The target is ribosome-binding factor A from Bacillota: MSNNKIQRINSELEKQISYVINYGLKDPRTQGGMISVLRVNAATDLKTAKVYLSFLNVEDPKETLKAIRSAAGFIKNELKHRMDIRNIPDLTFVLDDSIEYGMKITDIINKLNITDDKNED

The starting antibody Fv, numbered sequentially along each chain, is: VH: QVQLVQSGAEVKKPGASVKVSCKASGYTFTRYVIHWVRQAPGQGLEWMGRIFLSFGTIKYAPRLQDRVTMTRDTSTSTVYMELSSLRSEDTAVYYCARGDWLESNDYWGQGTTVTVSS VL: DVVMTQSPLSLPVTLGQPASISCKSSQSLSNGYVTAKLHWFQQRPGQSPRRLIYKVSNRDSGVPDRFSGSGSGTDFTLKISRVEAEDVGVYYCMQEGQGPSTFGQGTRLEIK

A model of the two together, with the target as the first chain:
């Protein structure tokens, strides 16, 4: 599969998974805070895809992630109805820890008398 | 062309219920979420809830969750919002809106005036 | 619930001059990787609301480029580079995804 075709599929998966997670899930553990899909990395054979998530203001990230993983079959089934591709990959959801690590480094820098809490954006 | 056409104005007594309809056309009905938003006279917008039309998944504003019911009829491409135990504070224009906050334009119904008076 | 606070609530502006509307949230809507689901709506007199800007800075189709949005964290801004007569109305910010969706109080833009 060409790089352009897989990148287009990844982009469409990102959009549609985001929609299902934001609007389609019922589990209470997914209803607090904000769940964002950062990127999708589908295998070239489209059998599997990794879905990278970030949480904002989520009380219990481990339980929220567990709830999303438990809904993987539901999400895949919704994508079959929403997308015009023959094979919807099996979805593996992971938290992207790089944001949390970067925030810890920023906190350390701020404690060293560096006031740069508005430098994002 | 996308259209959301709402039912007509209603006058109700306190304690009654009202059911407002919102008929959609010009797009794939089940692909989108419908939001309900109300606006009391001279006031701002208040989000009431939303319904995900594919499976009928609903989220209500917590202030209203005991009194509001949202339903859909996919055969007629229509959503309904029912508000029970009406109070004078529920006097407002009620809007339905189609939103895909990620990329597409939103579309709003024309509004339905609900007046609650004794 | 996330409280959205707009300022000013009333904004008289001379035609052709810039306007700026502030929206502040009671908790952060973004971080280094997550774009806030913060939207701006316009309601012209006697009309239904219309979205102008979604996800902080993206203009909806058909919205003039004199409208722009910016911000992150708790602080967001809608700017109109040159106000025109048809811009009269009330402007609302709204957050989505942090509990129930919540609107700001509205900013009434008037031509003075």
């Amino acid at each position: 599969m060409s790089n352009n075709k897989i990148q287009r599929i990844n982009s469409e998966l990102e959009k549609q998974i985001s929609y299902v997670i934001n609007y389609g899930l019922k589990d209470p553990r997914t209803q607090g805070g904000m769940i964002s899909v950062l990127r999708v990395n589908a295998a070239t054979d489209l059998k599997t895809a990794k879905v990278y998530l970030s949480f904002l203001n989520v009380e219990d990230p481990k339980e929220t992630l567990k709830a999303i993983r438990s809904a993987a079959g539901f999400i895949k089934n919704e994508l079959k109805h929403r997308m015009d591709i023959r094979n919807i990959p099996d979805l593996t959801f992971v938290l992207d820890d790089s944001i949390e690590y970067g925030m810890k480094i920023t906190d350390i820098i701020n404690k060293l008398n560096i006031t740069d809490d508005k430098n994002e954006d | 062309q996308v259209q959301l056409v709402q039912s007509g104005a209603e006058v109700k007594k306190p304690g009654a219920s009202v059911k407002v309809s919102c008929k959609a056309s010009g797009y794939t009905f089940t692909r989108y979420v419908i939001h309900w938003v109300r606006q009391a006279p001279g006031q701002g917008l208040e989000w009431m809830g939303r319904i995900f039309l594919s499976f009928g998944t609903i989220k209500y504003a917590p202030r209203l969750q005991d009194r509001v019911t949202m339903t859909r009829d996919t055969s007629t491409s229509t959503v309904y919002m029912e508000l029970s135990s009406l109070r004078s504070e529920d006097t407002a224009v009620y809007y339905c809106a189609r939103g895909d906050w990620l990329e597409s334009n939103d579309y709003w119904g024309q509004g339905t005036t609900v007046t609650v008076s004794s | 619930d996330v409280v959205m606070t707009q300022s000013p609530l009333s904004l008289p502006v001379t035609l052709g001059q810039p306007a700026s509307i502030s929206c502040k949230s009671s908790q952060s809507l973004s971080n280094g990787y997550v774009t806030a689901k913060l939207h701006w709506f316009q309601q012209r007199p006697g009309q239904s609301p219309r979205r102008l800007i979604y996800k902080v800075s993206n203009r909806d189709s058909g919205v003039p480029d004199r409208f722009s949005g910016s911000g992150s964290g708790t602080d967001f801004t809608l700017k109109i580079s040159r106000v025109e007569a048809e811009d009269v109305g009330v402007y609302y910010c709204m957050q989505e995804g942090q509990g129930p969706s919540t609107f700001g109080q509205g900013t009434r833009l008037e031509i003075k």

The heavy chain meets a largely helical target surface around Tyr19, Tyr23, Phe74 and Arg82, while the light chain reaches toward target Met34, Asn57 and Ile99. All structures here are modelled, and every verdict on binding comes from a computed assessment of the interface, not a measurement. Each trial alters the parent sequence, the best design so far, and its changes carry forward only where stated.

## Trial 1: light 97

Light Gly97 grazes target Gly33 and Met34. What follows from changing glycine 97 to aspartate?

The variant scores far below the parent sequence and cannot be placed reliably on the target. Possibly a charged side chain does not fit here, or the loop needs glycine's flexibility.

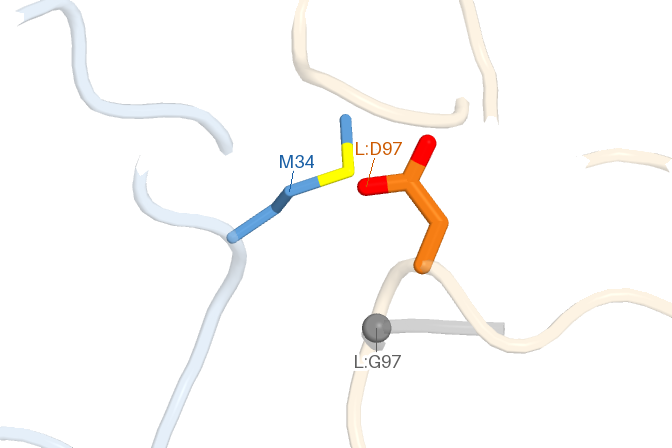
Light glycine 97 (gray) to aspartate (orange) is overlaid on the parent's pose beside target Met34 (blue). Dashes in these pictures mark polar contacts in a single prediction; some don't hold up in repeat predictions, and the text doesn't count them.

## Trial 2: heavy 52

Heavy Phe52 rests against target Tyr19, Tyr23 and Gly24. How does phenylalanine 52 to leucine fare?

Predicted binding is about the same. Leucine loses Gly24 but keeps both tyrosines, suggesting that a smaller hydrophobic group suffices.

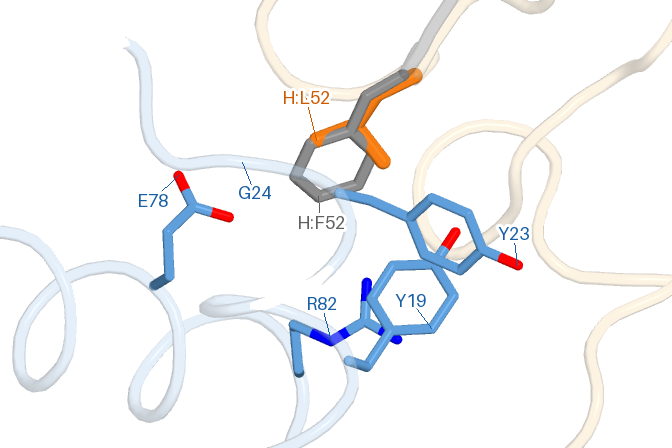
Heavy phenylalanine 52 to leucine appears with target Tyr19, Tyr23 and Gly24.

## Trial 3: heavy 33 and 57

Heavy Val33 contacts target Tyr19 and Tyr23, while heavy Thr57 touches target Lys26 and hydrogen-bonds to the Gly24 backbone. What do valine 33 to glutamate and threonine 57 to isoleucine do together?

The design is predicted to bind worse. Glutamate hydrogen-bonds to Tyr19 but loses valine's packing, and isoleucine keeps threonine's packing without its hydrogen bond. Either loss could be responsible.

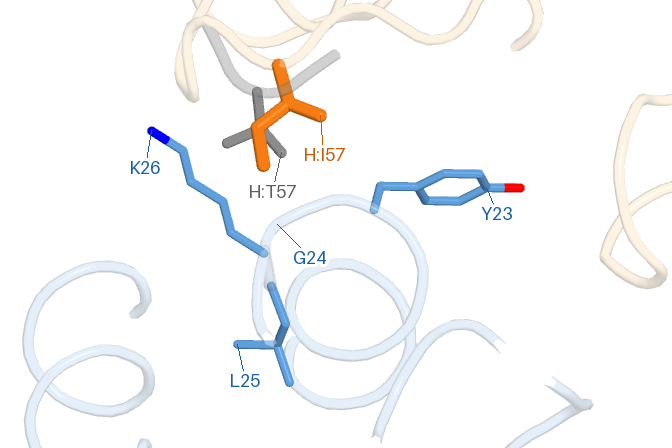
Heavy threonine 57 to isoleucine appears with target Gly24 and Lys26.

## Trial 4: heavy 31, light 33 and 34

Heavy Arg31 lies near target Arg82, light Tyr33 against target Ile99, and light Val34 against target Ser36. What comes of arginine 31 to phenylalanine, tyrosine 33 to arginine and valine 34 to glycine?

The combination scores above the parent sequence and replaces it. Heavy Phe31 packs against target His81 and Arg82 without charge repulsion. Light Arg33 meets target Leu38 and forms a salt bridge with Asp96, light Gly34 brushes Leu38, and light Asn31 gains hydrogen bonds to target Ser54 and Phe55. Better charge matching may help, but no change is isolated.

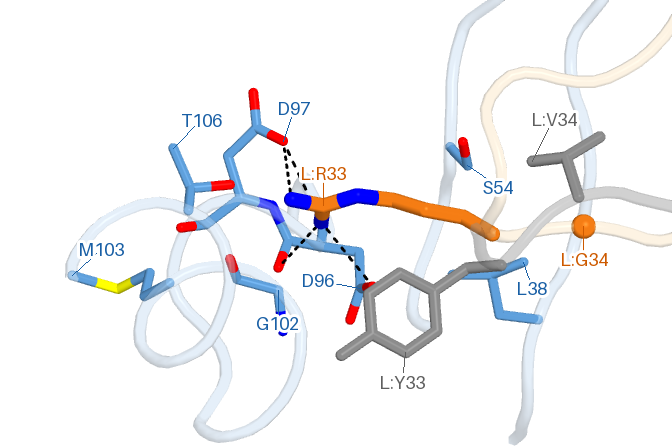
Light tyrosine 33 to arginine and valine 34 to glycine appear with target Leu38, Ser54 and Asp96.

## Trial 5: heavy 57 and 103, light 27

Heavy Thr57 hydrogen-bonds to target Gly24, heavy Glu103 forms a salt bridge with target Lys15, and light Gln27 skims target Asn57. How do threonine 57 to glutamate, glutamate 103 to tyrosine and glutamine 27 to serine fare?

Predicted binding is far worse, with no dependable model of the complex. Losing the salt bridge or putting charge against the target backbone could contribute.

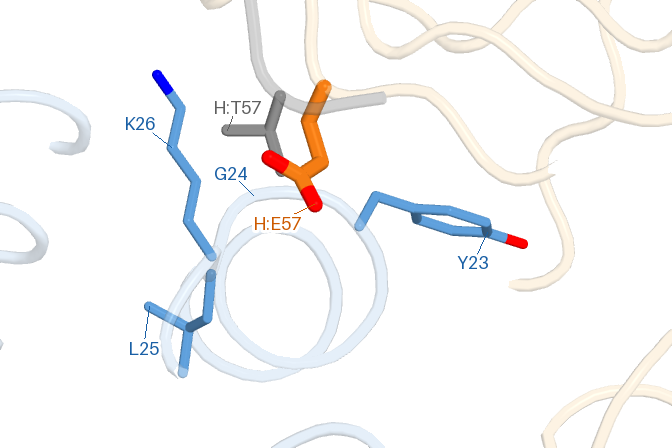
Heavy threonine 57 to glutamate appears with target Gly24 and Lys26.

## Trial 6: heavy 31 and 99

Heavy Phe31 lies against target His81 and Arg82, and heavy Gly99 just reaches target Tyr23. What about phenylalanine 31 to arginine with glycine 99 to isoleucine?

This pair scores above the parent sequence and is kept. The restored arginine adds a hydrogen bond to the Arg82 backbone despite their like charges. Isoleucine still hardly meets Tyr23, but heavy Trp101 gains a hydrogen bond to it. Isoleucine may shape the loop, though the two effects cannot be separated.

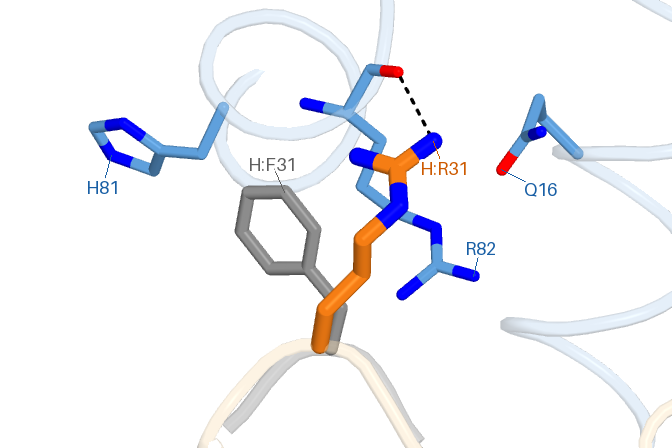
Heavy phenylalanine 31 to arginine appears with target His81 and Arg82.

## Trial 7: heavy 33, light 27

Heavy Val33 sits against target Tyr19 and Tyr23, while light Gln27 grazes target Asn57. What follows valine 33 to methionine and glutamine 27 to serine?

The variant scores below the parent sequence. Methionine keeps the backbone hydrogen bond to Tyr19 but packs only against Tyr23, and serine remains marginal. Valine's compact shape may fit the two rings better.

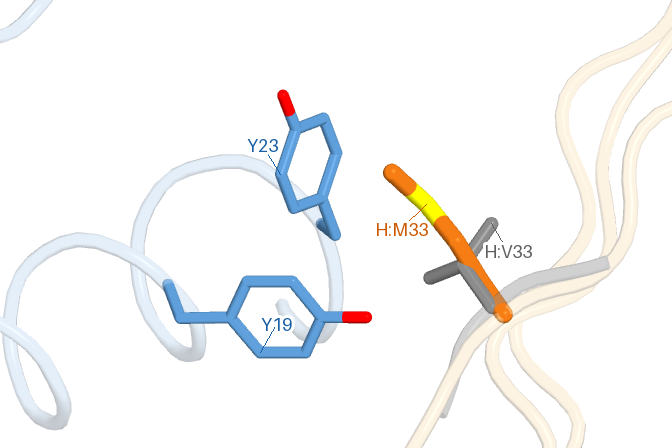
Heavy valine 33 to methionine appears with target Tyr19 and Tyr23.

## Trial 8: light 28

Light Ser28 lightly touches target Leu56 and Asn57. What does serine 28 to tyrosine do?

It scores about level with the parent sequence. Tyrosine leans on Leu56 and its backbone hydrogen-bonds to Asn57, but light Asn31 loses its bond to target Ser54, perhaps cancelling the gain.

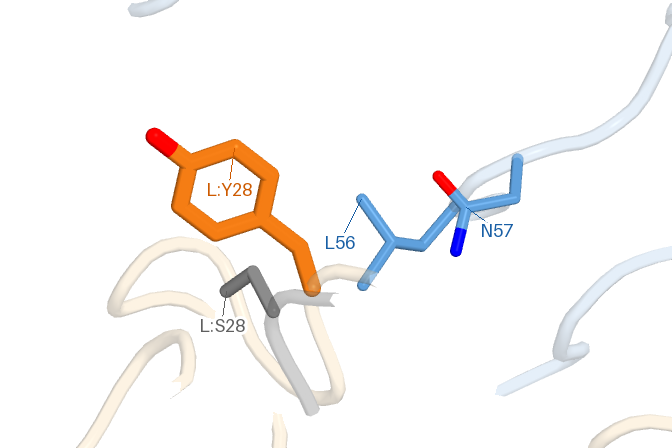
Light serine 28 to tyrosine appears with target Leu56 and Asn57.

## Trial 9: heavy 55

Heavy Phe55 contacts target Val20, Gly24, Phe74 and Glu78. How does phenylalanine 55 to lysine compare?

Predicted binding is worse. Lysine retains only Phe74 and forms no salt bridge with Glu78, so its charge may go unsatisfied beside a partly hydrophobic patch.

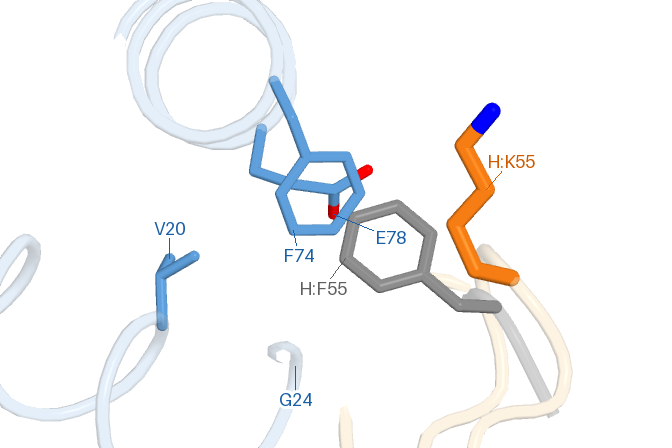
Heavy phenylalanine 55 to lysine appears with target Val20, Phe74 and Glu78.

## Trial 10: heavy 100

Heavy Asp100 makes faint contact with target Tyr19. What results from aspartate 100 to tyrosine?

The design is predicted to bind worse. The new ring packs against Tyr19, but heavy Trp101 and Leu102 no longer do, suggesting that it displaces more useful neighbours.

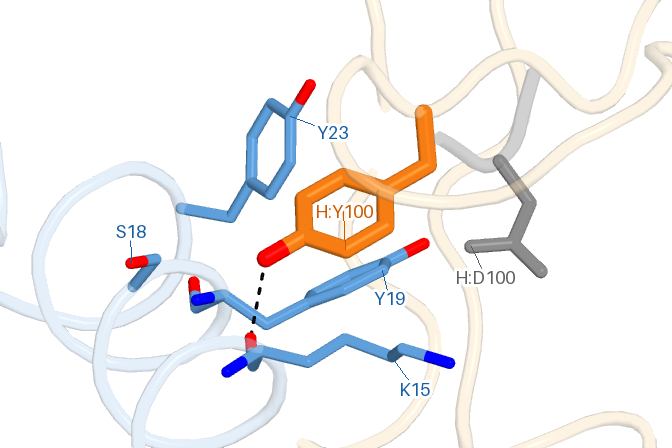
Heavy aspartate 100 to tyrosine appears with target Lys15, Tyr19 and Tyr23.

## Trial 11: heavy 57

Heavy Thr57 rests on target Gly24 and Lys26, hydrogen-bonding to the Gly24 backbone. Where does threonine 57 to serine land?

It scores below the parent sequence. Serine keeps the packing but bonds to the target Tyr23 backbone instead, and heavy Phe55 loses Gly24. Threonine's methyl group probably helps orient its hydroxyl.

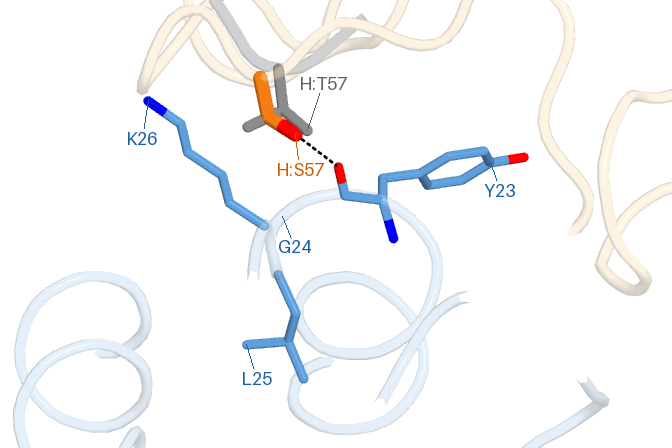
Heavy threonine 57 to serine appears with target Tyr23, Gly24 and Lys26.

## Trial 12: heavy 55

Heavy Phe55 still contacts target Val20, Gly24, Phe74 and Glu78. How does phenylalanine 55 to serine compare?

The variant is predicted to bind better and becomes the parent sequence. Serine keeps only Phe74, and light Lys37 gains target Asn22. Both also happen with lysine at heavy 55, so these contacts do not explain the gain. A small, neutral residue may avoid both crowding and unpaired charge.

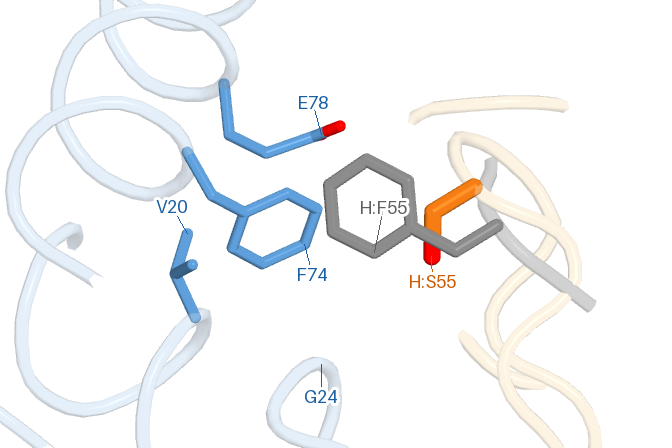
Heavy phenylalanine 55 to serine appears with target Val20, Phe74 and Glu78.

## Trial 13: heavy 33 and 101, light 33

Heavy Val33 meets target Tyr19 and Tyr23, heavy Trp101 covers target Ser18, Tyr19 and Asn22, and light Arg33 pairs with target Asp96. What follows heavy valine 33 to tryptophan, heavy tryptophan 101 to methionine and light arginine 33 to valine?

The result scores far below the parent sequence, and its placement is uncertain. Crowding at the tyrosines, lost aromatic packing and a broken salt bridge are all plausible causes.

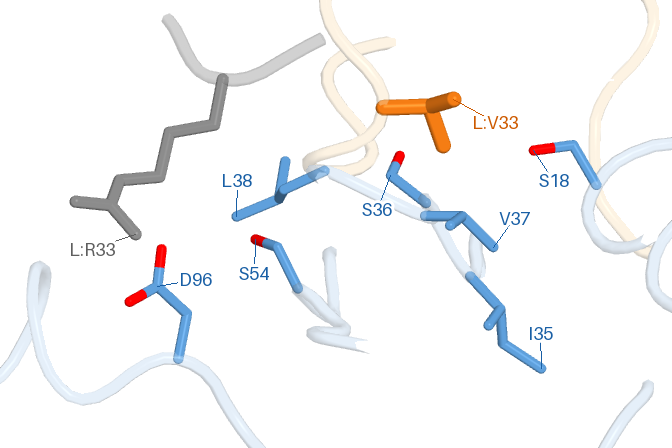
Light arginine 33 to valine is overlaid on the parent's pose near target Leu38 and Asp96.

## Trial 14: heavy 31 and 52, light 33

Heavy Arg31 hydrogen-bonds to target Arg82, heavy Phe52 meets target Tyr19, Tyr23 and Gly24, and light Arg33 pairs with target Asp96. What follows arginine 31 to leucine, phenylalanine 52 to leucine and arginine 33 to histidine?

Predicted binding is essentially unchanged. Heavy Leu31 packs against Arg82 and keeps its backbone bond, while heavy Leu52 holds only Tyr23. Light His33 touches target Leu38, Ser54 and Ile99 without a salt bridge. Relief of repulsion at Arg82 may offset the losses.

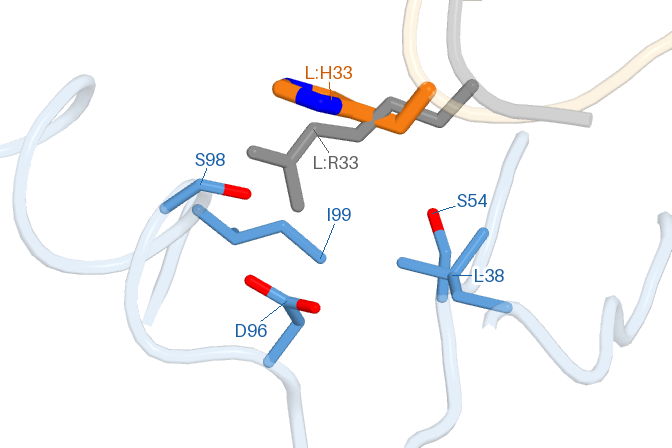
Light arginine 33 to histidine appears with target Leu38, Asp96 and Ile99.

## Trial 15: light 96

Light Glu96 hydrogen-bonds to target Tyr23. What does glutamate 96 to tyrosine do?

The design is predicted to bind far worse. Tyrosine only brushes Tyr23, and light Lys37 loses target Asn22. The carboxylate likely gives the Tyr23 hydroxyl a well-placed partner that a bulky ring cannot replace.

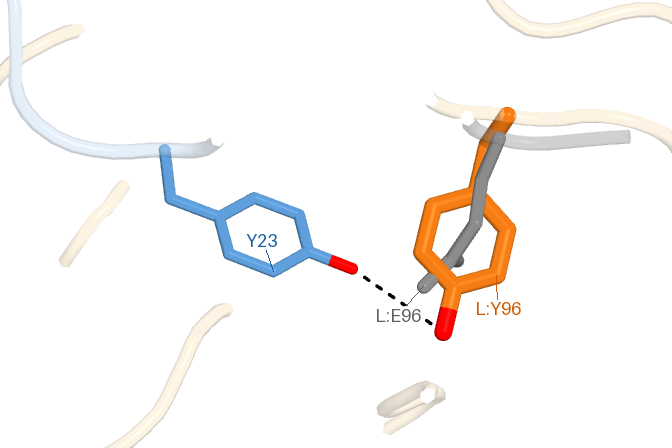
Light glutamate 96 to tyrosine appears with target Tyr23.

## Trial 16: heavy 31 and 100, light 27

Heavy Arg31 hydrogen-bonds to target Arg82, heavy Asp100 now rests on target Tyr19, and light Gln27 now hydrogen-bonds to target Asn57. How do arginine 31 to glutamine, aspartate 100 to valine and glutamine 27 to asparagine fare?

Together they score far below the parent sequence, leaving no trustworthy contacts to inspect. Heavy 100 is a suspect, since replacing it alone with tyrosine also hurts, but the cause is unresolved.

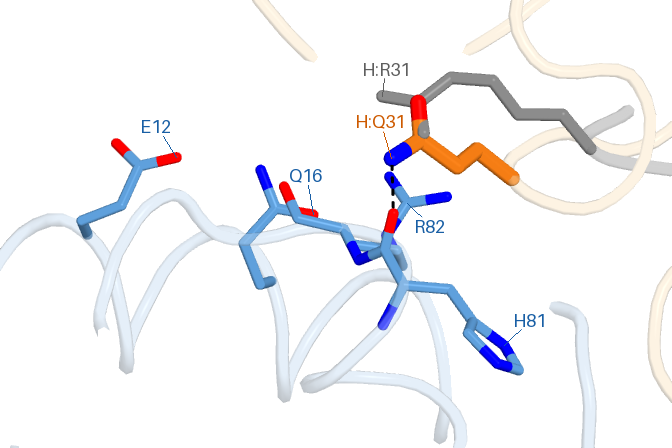
Heavy arginine 31 to glutamine appears with target His81 and Arg82.

## Trial 17: heavy 32

Heavy Tyr32 skims target Tyr19. What comes of tyrosine 32 to phenylalanine?

The two versions score about alike. Phenylalanine's contact is equally faint, suggesting that the hydroxyl contributes little.

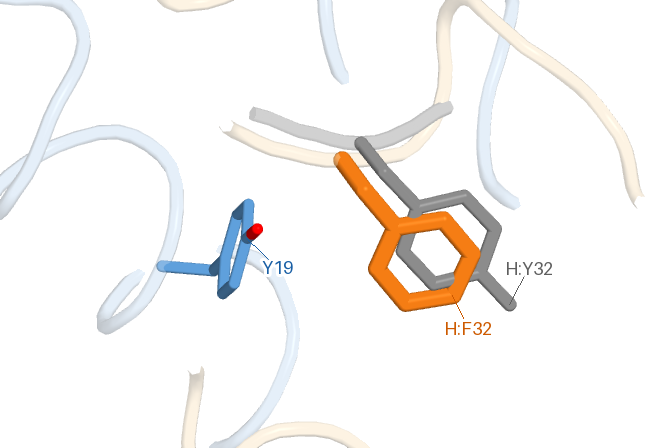
Heavy tyrosine 32 to phenylalanine appears with target Tyr19.

## What this target wants

The best design comes from trial 12 and scores far above the start. It carries heavy phenylalanine 55 to serine and glycine 99 to isoleucine, plus light tyrosine 33 to arginine and valine 34 to glycine.

Its sequence is: VH: QVQLVQSGAEVKKPGASVKVSCKASGYTFTRYVIHWVRQAPGQGLEWMGRIFLSSGTIKYAPRLQDRVTMTRDTSTSTVYMELSSLRSEDTAVYYCARIDWLESNDYWGQGTTVTVSS VL: DVVMTQSPLSLPVTLGQPASISCKSSQSLSNGRGTAKLHWFQQRPGQSPRRLIYKVSNRDSGVPDRFSGSGSGTDFTLKISRVEAEDVGVYYCMQEGQGPSTFGQGTRLEIK

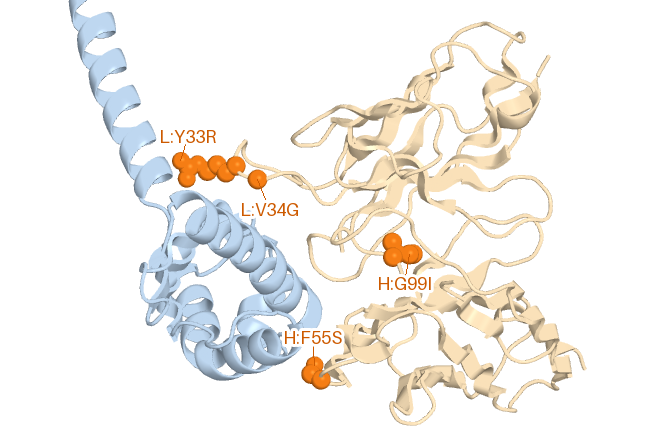
The final complex shows the target in pale blue, the binder in pale orange and side chains that differ from the start as orange spheres.

The predictions favor an interface built around target Tyr19 and Tyr23: compact valine at heavy 33, a hydrophobic residue at heavy 52, packing from heavy Trp101 and Leu102 beside heavy Asp100, and a hydrogen bond from light Glu96. They prefer threonine at heavy 57 against the target backbone and small, neutral serine at heavy 55. Light Arg33, light Gly34 and heavy Ile99 are supported only as parts of combinations, and the salt bridge to target Asp96 appears dispensable in at least one setting.

Heavy 31, heavy 32 and light 28 seem to allow some variation. The predictions disfavor lysine at heavy 55, tyrosine at heavy 100 and probably larger residues at heavy 33. Among single changes, they weigh most heavily against tyrosine at light 96 and aspartate at light 97.